# Mutating a minibinder against a Salinispora secreted protein

The target is a secreted protein from Salinispora, or possibly one domain of it: MLLAATSVFAVALGFPGAAQADVVAQQNPDDVSIQSQDVWTEYWEGANLIGIGKFNADPVDAIPGDSIQACDYYPDGWRVEVRMDINPTGTWETDRVATTHGHKSPYCSPWEGGNLAEETPVLVKVCKVLDDSEEHCEDPVPGWA

The starting minibinder has 80 residues: VNASFYEVDEEFYEELSEFLKEELGLSEEEVEELYEKVEEGEDSIVEFFRKNARKLKSTEDEKEFVQYYNALIDYIKENQ

Co-folded model of the target and the binder:
């Protein structure tokens, strides 16, 4: 089996939760202030995982900073689209889009990048889209560049 | 990963456990929660996988993660 290697894990003293890899509160900084925040959000319909929407604030390996990606995992003829509102004002405005249009699931779009000023607030949401005729979207999730 | 792997048996749990530890960094205790979640039912499995989806580092891991997830959900639906 290709899965024989032992995984490495770290448990932060004081707070439970391996899930905090993408959450606030790093304990090495003397002044704990979150300057950037990734978004990973899932679009679920019941037990069906339709897609995953991502915002990557800082460059990691080959993934550009300030970028979004859409992944489609459900073979129902709908596409997954990730939309980002940059500097949100309370009325939604789509400023950047990542889409799985033209591809069958499973598929992840390219990362759609663009430089944002540090600490720029963003809202990111995942939608499933049937061509130009119908869409259903999850509530937006906040992130910071 | 076995792309044709749809049978939920001991080998499936061993492979899933190794994936969760190696690729997502889960502890033995967190992986053991999986067995309890399967007994609790569909909603608990959804929550377990949703919680851990944020640890995915690559598209290859996401695809494998979704394969394990779909197999478990199908198993639970057939045994409810």
């Amino acid at each position: 089996m290709l899965l024989a290697a032992t995984s490495v894990f770290a448990v932060a003293l004081g707070f439970p939760g391996a899930a905090q890899a993408d959450v606030v509160a790093q304990q090495n900084p003397d002044d704990v202030s979150i300057q950037s925040q990734d978004v990973w959000t899932e679009y679920w319909e019941g037990a069906n995982l339709i897609g995953i929407g991502k915002f990557n604030a800082d460059p990691v390996d080959a993934i550009p900073g300030d970028s979004i990606q859409a992944c489609d995992y459900y073979p129902d003829g709908w596409r997954v689209e990730v939309r980002m509102d940059i500097n949100p004002t309370g009325t939604w405005e789509t400023d950047r889009v990542a889409t799985t249009h033209g591809h069958k699931s499973p598929y992840c779009s390219p990362w759609e990048g663009g430089n944002l000023a540090e600490e720029t607030p963003v809202l990111v949401k995942v939608c499933k889209v049937l061509d130009d005729s119908e869409e259903h979207c999850e509530d937006p999730v906040p992130g910071w560049a | 990963v076995n792309a044709s792997f749809y049978e939920v048996d001991e080998e499936f749990y061993e492979e899933l456990s190794e994936f969760l530890k190696e690729e997502l960094g889960l502890s033995e205790e967190e992986v053991e929660e999986l067995y309890e979640k399967v007994e609790e039912g569909e909603d608990s499995i959804v929550e377990f996988f949703r919680k851990n989806a944020r640890k995915l580092k690559s598209t290859e891991d996401e695809k494998e993660f979704v394969q394990y997830y779909n197999a478990l959900i199908d198993y639970i639906k057939e045994n409810q």

All structures and effects on binding described here come from computational prediction, and none has been measured.

1. What happens when the binder's Phe19 in helix 1 is mutated to Tyr, along with Glu64 to Ile and Ile73 to Tyr in helix 4? The design underperforms the starting sequence in silico. Neither can be placed reliably on the target, so contacts cannot explain the difference. The starting sequence remains the parent, the best design so far and the one that receives the next mutations.

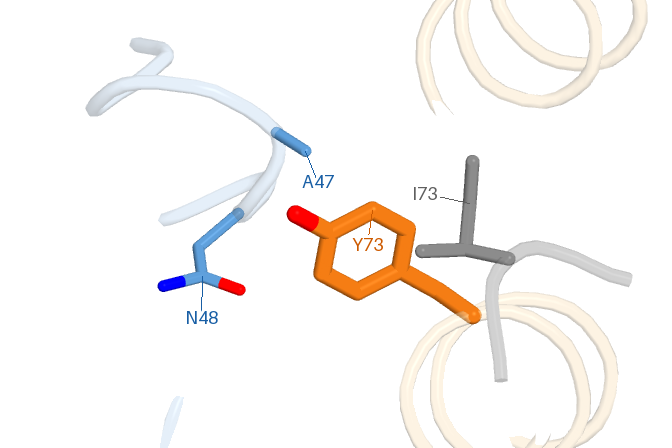
Ile73 to Tyr is shown near target Ala47 and Asn48, with the old side chain gray, the new one orange and target residues blue. Throughout, dashed lines are the polar contacts of just the one model drawn; a bond that most other predictions lack is treated as absent in the text.

2. How does Lys51 to Ala, in the binder's helix 3, affect predicted affinity? It stays about the same. A long, positively charged side chain shrinks to a methyl group, but the binder's placement is uncertain both before and after, and the mutation is not kept.

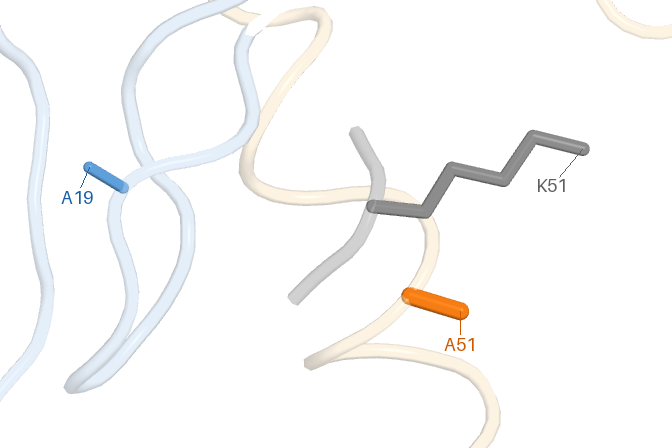
Lys51 to Ala is shown with target Ala19.

3. What follows from Lys21 to Leu and Glu22 to Val in helix 1, together with Glu62 to Ala in helix 4? Predicted affinity decreases. Three charged binder residues become nonpolar without a credible binding mode emerging. The loss cannot be assigned to any one of them, and the parent stands.

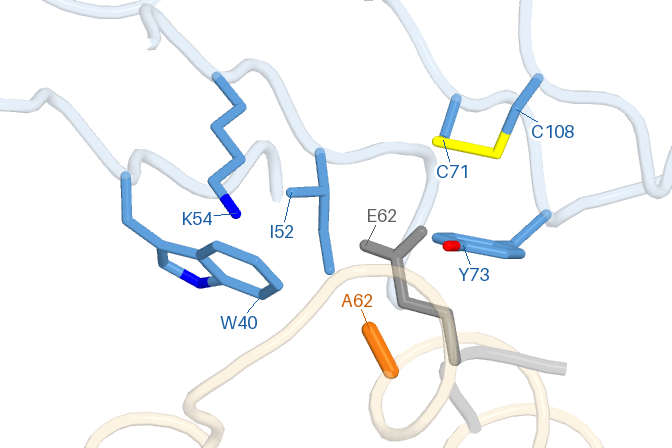
Glu62 to Ala appears with target residues including Trp40, Lys54 and Tyr73.

4. How does the binder fare with Glu18 to Ile in helix 1? It performs about as well as the parent in silico. Exchanging an acid for a branched hydrocarbon leaves the complex poorly defined, so there are no dependable contacts to interpret. Glu18 stays.

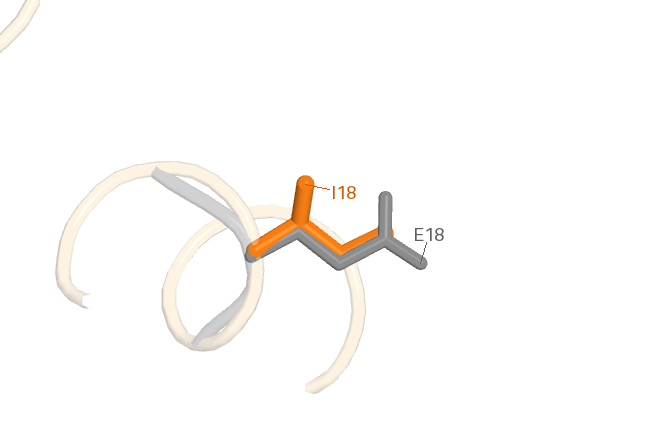
Glu18 to Ile is shown with the parent superimposed on the new pose and no target residue near enough to draw.

5. What is the effect of Val46 to Ala in helix 3 combined with Lys63 to Ile in helix 4? Predicted affinity increases greatly, and the binder now takes a well-defined position. Ile63 rests against target Tyr73, Pro106 and Cys108, while Ala46 makes no consistent contact. That largely nonpolar patch plausibly suits isoleucine better than a charged lysine, although neither mutation is tested alone. This design becomes the parent.

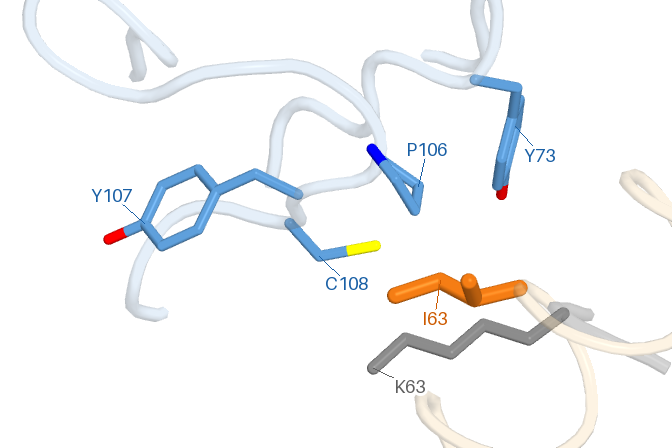
Lys63 to Ile is drawn with target Tyr73, Pro106, Tyr107 and Cys108.

6. Where do Thr59 to Asp, Tyr69 to Met and Asn70 to Ser, all in helix 4, leave the design? It underperforms by a wide margin in silico and is discarded. Asp59 keeps threonine's contact with target Cys108 and adds a hydrogen bond to target Gln69, but Met69 and Ser70 both disengage. In the parent, Tyr69 lies against target Trp44, Ala47 and Leu49 and hydrogen-bonds to the Ala47 backbone. Binder Asn70 touches target Asn48 and Tyr74, with hydrogen bonds to Asn48 and the Leu49 backbone. Losing this network probably outweighs the new packing that appears along helix 3.

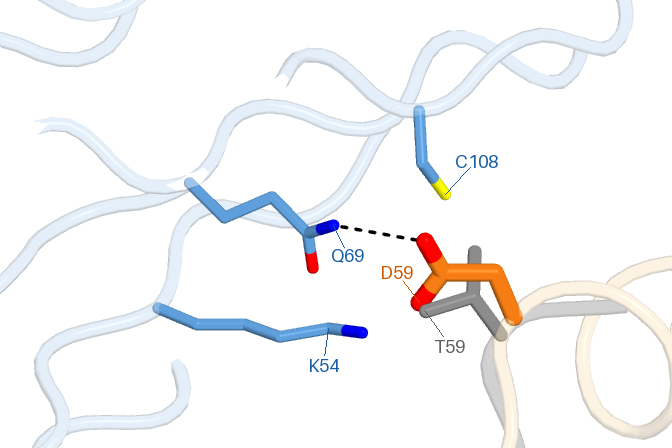
Thr59 to Asp is shown beside target Lys54, Gln69 and Cys108.

7. What do Phe49 to Met and Arg54 to Lys do in helix 3? They leave predicted affinity essentially unchanged. Binder Met49 meets target Leu49 as phenylalanine does, and binder Lys54 takes over arginine's contact with target Trp40. One position stays hydrophobic and the other long and positive, which may be why both swaps are tolerated. Neither is carried forward.

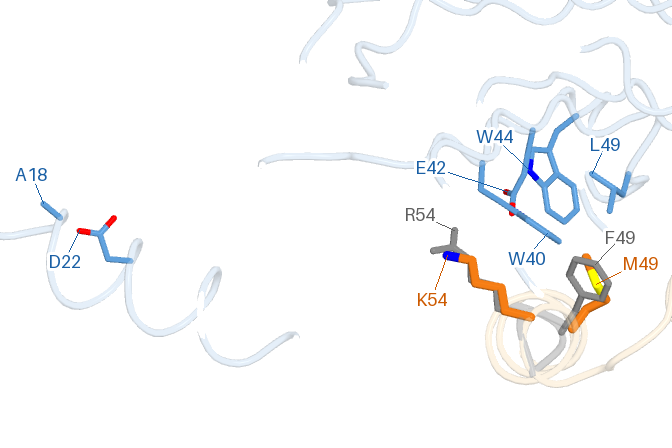
Phe49 to Met and Arg54 to Lys appear with target residues including Trp40, Trp44 and Leu49.

8. How does a design with Glu42 to Ala, Phe49 to Leu and Ala53 to Ile, all in helix 3, compare with the parent? It outperforms the parent in silico. Ile53 packs against target Trp40, which alanine only grazes, and binder residue 49 switches from target Leu49 to Trp44. Ala42 largely withdraws from target Ala47. Elsewhere, binder Ala46 reaches target Trp44, Glu62 hydrogen-bonds to target Tyr73, and Asn70 trades its bond to target Asn48 for one to the Tyr73 backbone. Better coverage of the two tryptophans is a reasonable explanation, though no mutation is isolated. All three pass into the new parent.

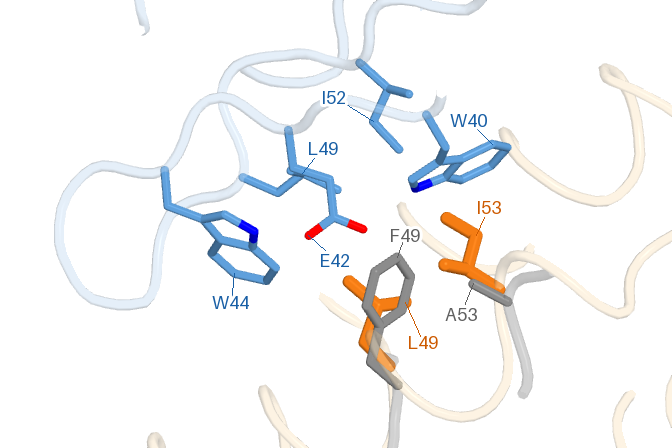
Phe49 to Leu and Ala53 to Ile are drawn with target Trp40, Glu42, Trp44, Leu49 and Ile52.

9. What comes of mutating Tyr69 to Trp in helix 4? Predicted affinity decreases sharply. Tryptophan preserves the hydrogen bond to the backbone of target Ala47 but loses the packing against target Trp44. Binder Ala46 also leaves that tryptophan, Ile63 leaves target Cys108, and Lys77 loses its hydrogen bond to target Asn48. The larger ring apparently fits this site poorly, suggesting that tyrosine's shape matters beyond its aromatic character and hydrogen bond. Tyr69 is retained.

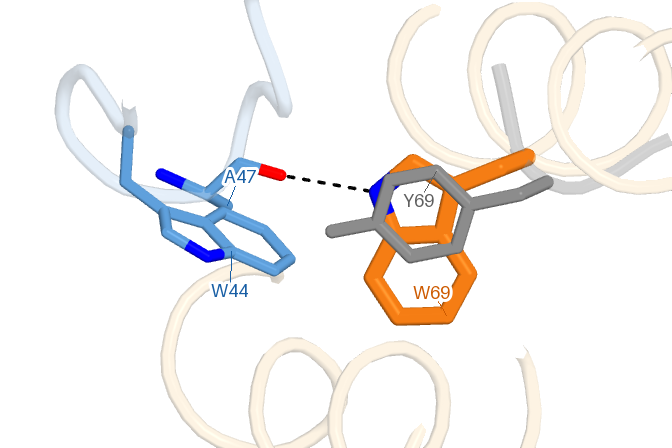
Tyr69 to Trp is shown with target Trp44 and Ala47.

10. Does Ile63 to Met, in helix 4, alter predicted affinity? Not appreciably. In this parent isoleucine touches target Pro106 and Cys108, whereas methionine also reaches Tyr73 and Tyr107. The wider contact may be offset by the cost of ordering a more flexible side chain. Either hydrophobic residue seems acceptable, and the parent keeps Ile63.

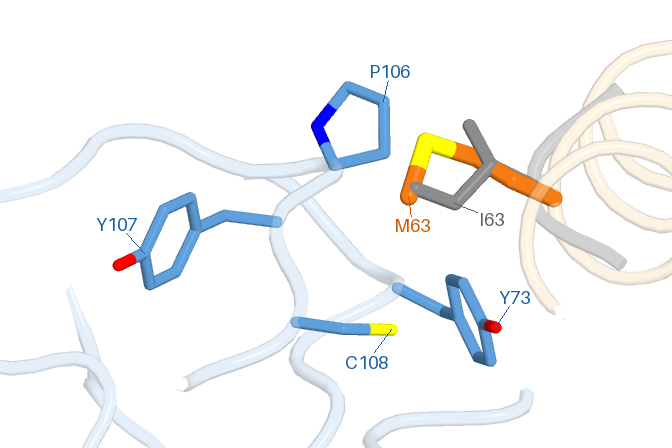
Ile63 to Met appears among target Tyr73, Pro106, Tyr107 and Cys108.

11. What does Thr59 to Asp in helix 4 do by itself? Predicted affinity increases, and this design becomes the parent. Aspartate stays against target Cys108 and gains a hydrogen bond to target Gln69, whose amide is a natural donor for a carboxylate. Binder Ile63 now reaches target Tyr107 and Asn70 regains target Asn48, although the hydrogen bonds from Glu62 and Asn70 to target Tyr73 disappear. Design 6 includes the same mutation on an earlier parent, so its loss probably stems from the changes at binder positions 69 and 70.

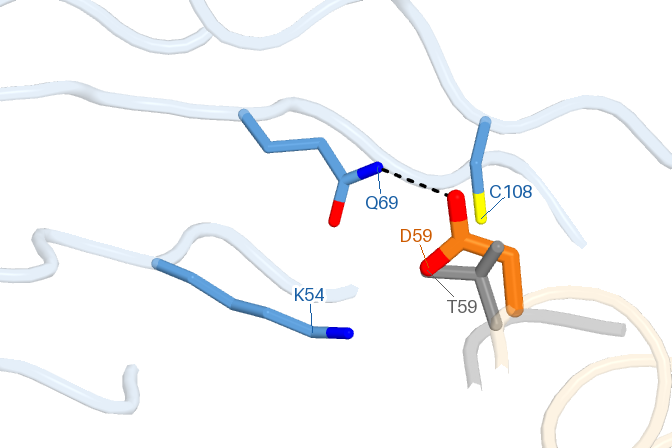
Thr59 to Asp is drawn with target Lys54, Gln69 and Cys108.

12. How do Arg54 to Tyr in helix 3 and Tyr69 to Ser in helix 4 perform together? In silico, the pair underperforms the parent and is dropped. Tyr54 still leans on target Trp40, but Ser69 supplies neither the packing against target Trp44 nor the hydrogen bond to the Ala47 backbone. Binder Asp74 also loses its bond to target Asn48. Serine's short reach is the likelier cause, though a contribution from Tyr54 cannot be excluded.

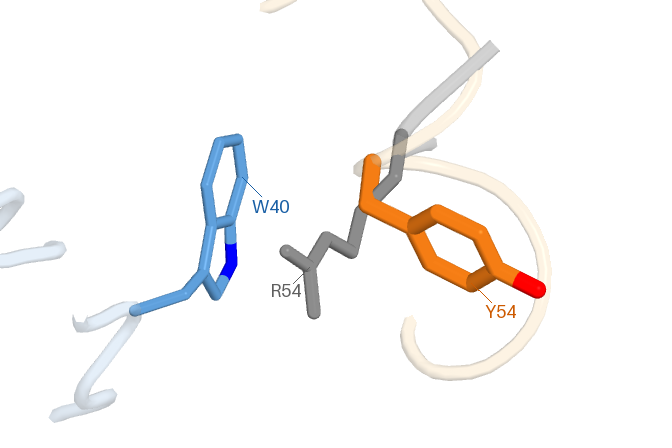
Arg54 to Tyr is shown next to target Trp40.

13. What results from Asp59 to His, Tyr69 to Trp and Ile73 to Leu in helix 4? There is a large decrease in predicted affinity. His59 touches target Cys108 but lacks the hydrogen bond to Gln69, and Trp69 loses target Trp44 and merely brushes Ala47. Leu73 maintains isoleucine's contacts with target Ala47 and Asn48. The binder also shifts, and its Asn70 no longer bonds to target Asn48. Design 9 makes Trp69 a suspect, and the missing carboxylate may add to the loss. The parent is unchanged.

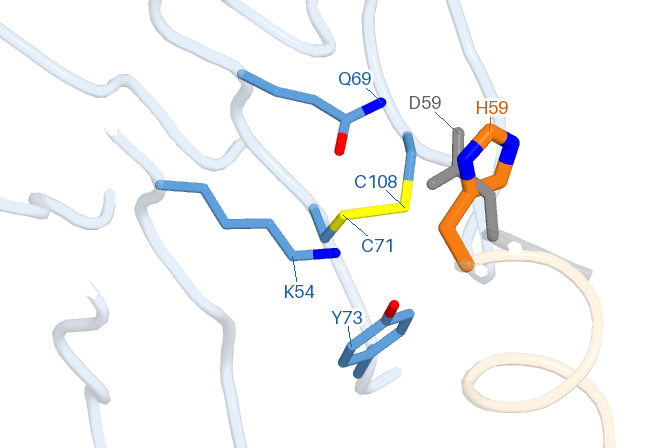
Asp59 to His appears with target residues including Lys54, Gln69 and Cys108.

14. How does Arg54 to Lys in helix 3 fare alone? The design is roughly level with the parent in silico. Both side chains lie against target Trp40, and each offers a hydrocarbon stem and a positive tip that can suit an indole ring. As design 7 also suggests, they appear interchangeable here. Arg54 stays.

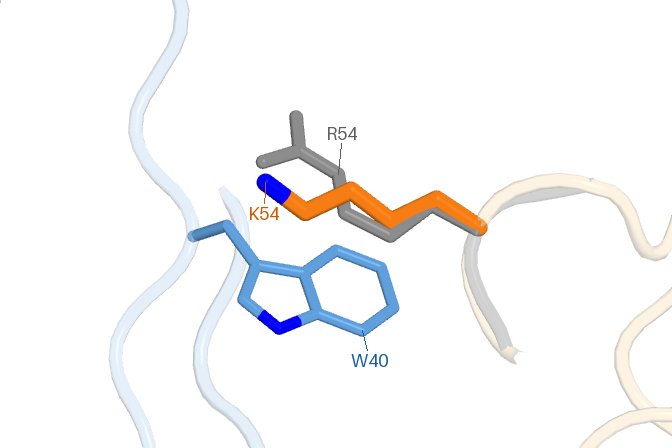
Arg54 to Lys is drawn beside target Trp40.

15. What happens with Ile53 to Phe in helix 3? The design falls far below the parent in predicted affinity. Phenylalanine keeps the contact with target Trp40 and adds target Ile52, so these contacts alone do not explain the result. The binder does move, however, which suggests that the bulky, rigid ring fits only at the expense of the overall arrangement. Ile53 is kept.

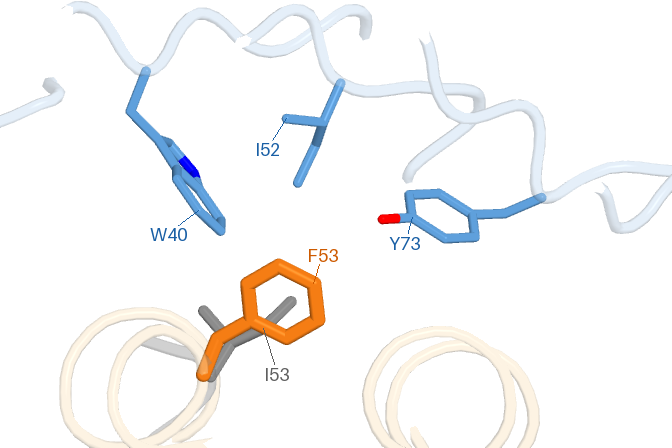
Ile53 to Phe is shown with target Trp40, Ile52 and Tyr73.

16. What is the combined effect of Ala42 to Ser in helix 3 with Glu62 to Met and Asn70 to Gln in helix 4? The design strongly underperforms in silico and is set aside. Ser42, like alanine, hardly reaches target Ala47. Met62 rests on target Tyr73 in place of glutamate's salt bridge to target Lys54. Gln70 loses asparagine's hydrogen bonds and only skims target Tyr74, perhaps because the extra methylene misplaces its amide. The binder moves, and although its Asp59 now pairs with target Lys54, Ile63 loses much of its packing.

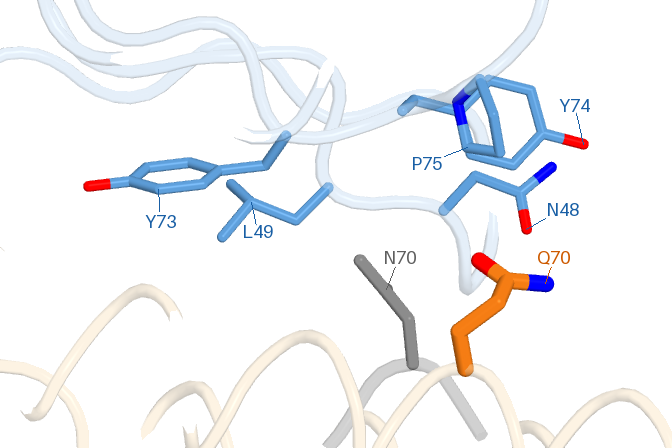
Asn70 to Gln appears with target Asn48, Leu49, Tyr73, Tyr74 and Pro75.

17. How does predicted affinity respond to Glu62 to Ala, Asn70 to Leu and Lys77 to Ala in helix 4? It decreases, so the parent stands. Ala62 cannot form the salt bridge to target Lys54, and Ala77 gives up lysine's hydrogen bond to target Asn48. Leu70 settles against target Tyr74 and Pro75, but its side chain cannot hydrogen-bond to Asn48 or the Leu49 backbone. The binder shifts, and its new nonpolar contacts seem insufficient to replace the polar ones.

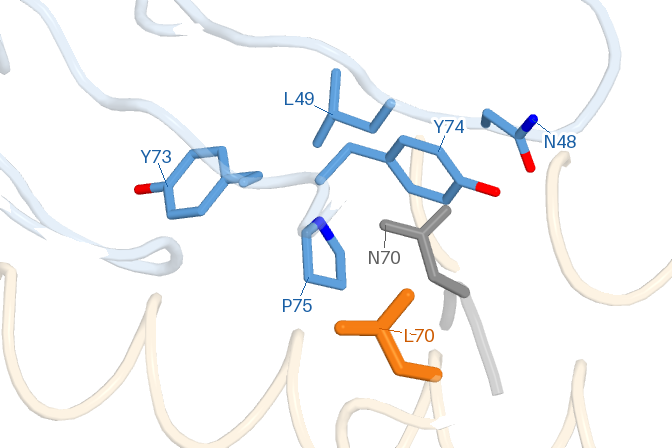
Asn70 to Leu is drawn with target Asn48, Leu49, Tyr73, Tyr74 and Pro75.

18. What follows from Ala3 to Ser in the binder's N-terminal loop, with Gln67 to Val and Asn70 to Ser in helix 4? Predicted affinity decreases steeply. Ser3 loses alanine's contact with target Tyr74, while residue 67 remains at the fringe of target Pro106. Ser70 has no lasting contact, as in design 6, probably because it is too short to reach asparagine's partners. The binder changes position, drawing Val66 off target Leu49 and Ile73 off target Ala47. The individual effects cannot be separated, and none of the mutations is kept.

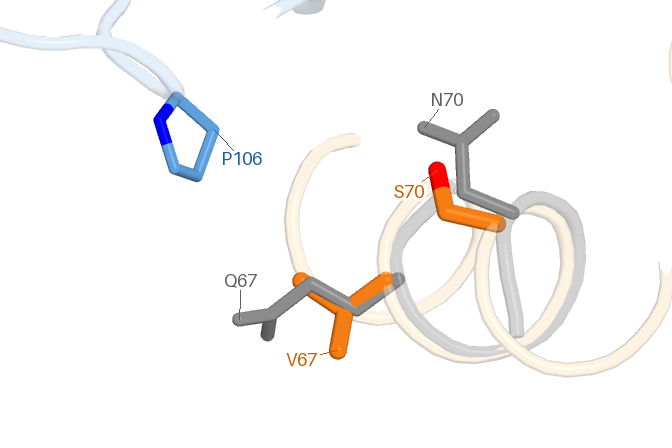
Asn70 to Ser and Gln67 to Val are shown with target Pro106, the parent superimposed on the new pose.

The best design overall is design 11, which far outperforms the starting binder in silico. It carries Glu42 to Ala, Val46 to Ala, Phe49 to Leu, Ala53 to Ile, Thr59 to Asp and Lys63 to Ile.

Its sequence is: VNASFYEVDEEFYEELSEFLKEELGLSEEEVEELYEKVEEGADSIAEFLRKNIRKLKSDEDEIEFVQYYNALIDYIKENQ

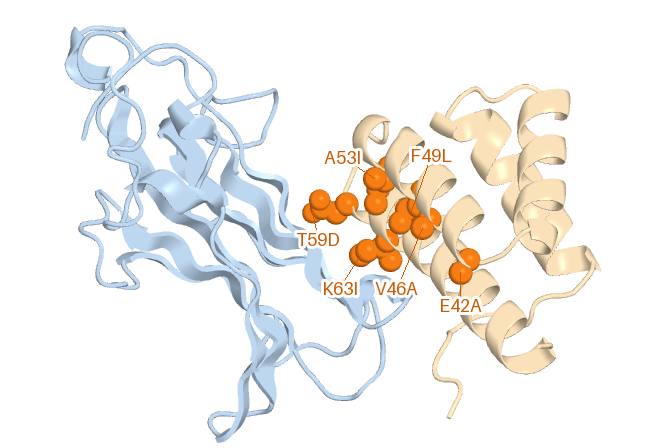
The final complex is shown with the target pale blue, the binder pale orange and the side chains that differ from the start as orange spheres.

Against this target, the predictions favor an interface carried mainly by helix 4, combining hydrophobic packing with well-placed polar groups. Binder position 63 suits isoleucine or methionine against target Tyr73, Pro106, Tyr107 and Cys108. Position 59 favors aspartate, which bonds to target Gln69. Position 69 favors tyrosine, which spans target Trp44 and the Ala47 backbone. Position 70 appears to need asparagine for target Asn48 and the Leu49 backbone, although its replacements always come with other mutations. The modelled interface also draws on binder Glu62 for a salt bridge to target Lys54, on Asp74 and Lys77 for hydrogen bonds to target Asn48, and on Val66 and Ile73 for packing.

On helix 3, the predictions favor medium-sized aliphatic residues facing the target's tryptophans, with binder Leu49 on Trp44 and Ile53 on Trp40, supported by arginine or lysine at position 54. In the binder's loop, Ala3 meets target Tyr74 and Phe5 covers target Pro75 and Pro106.

The predictions argue against phenylalanine at binder position 53 and tryptophan at 69. Less directly, they also disfavor methionine or serine at 69, serine, glutamine or leucine at 70, and removing the charge at 62. Throughout, a side chain that reaches more of the target is no guarantee of higher predicted affinity.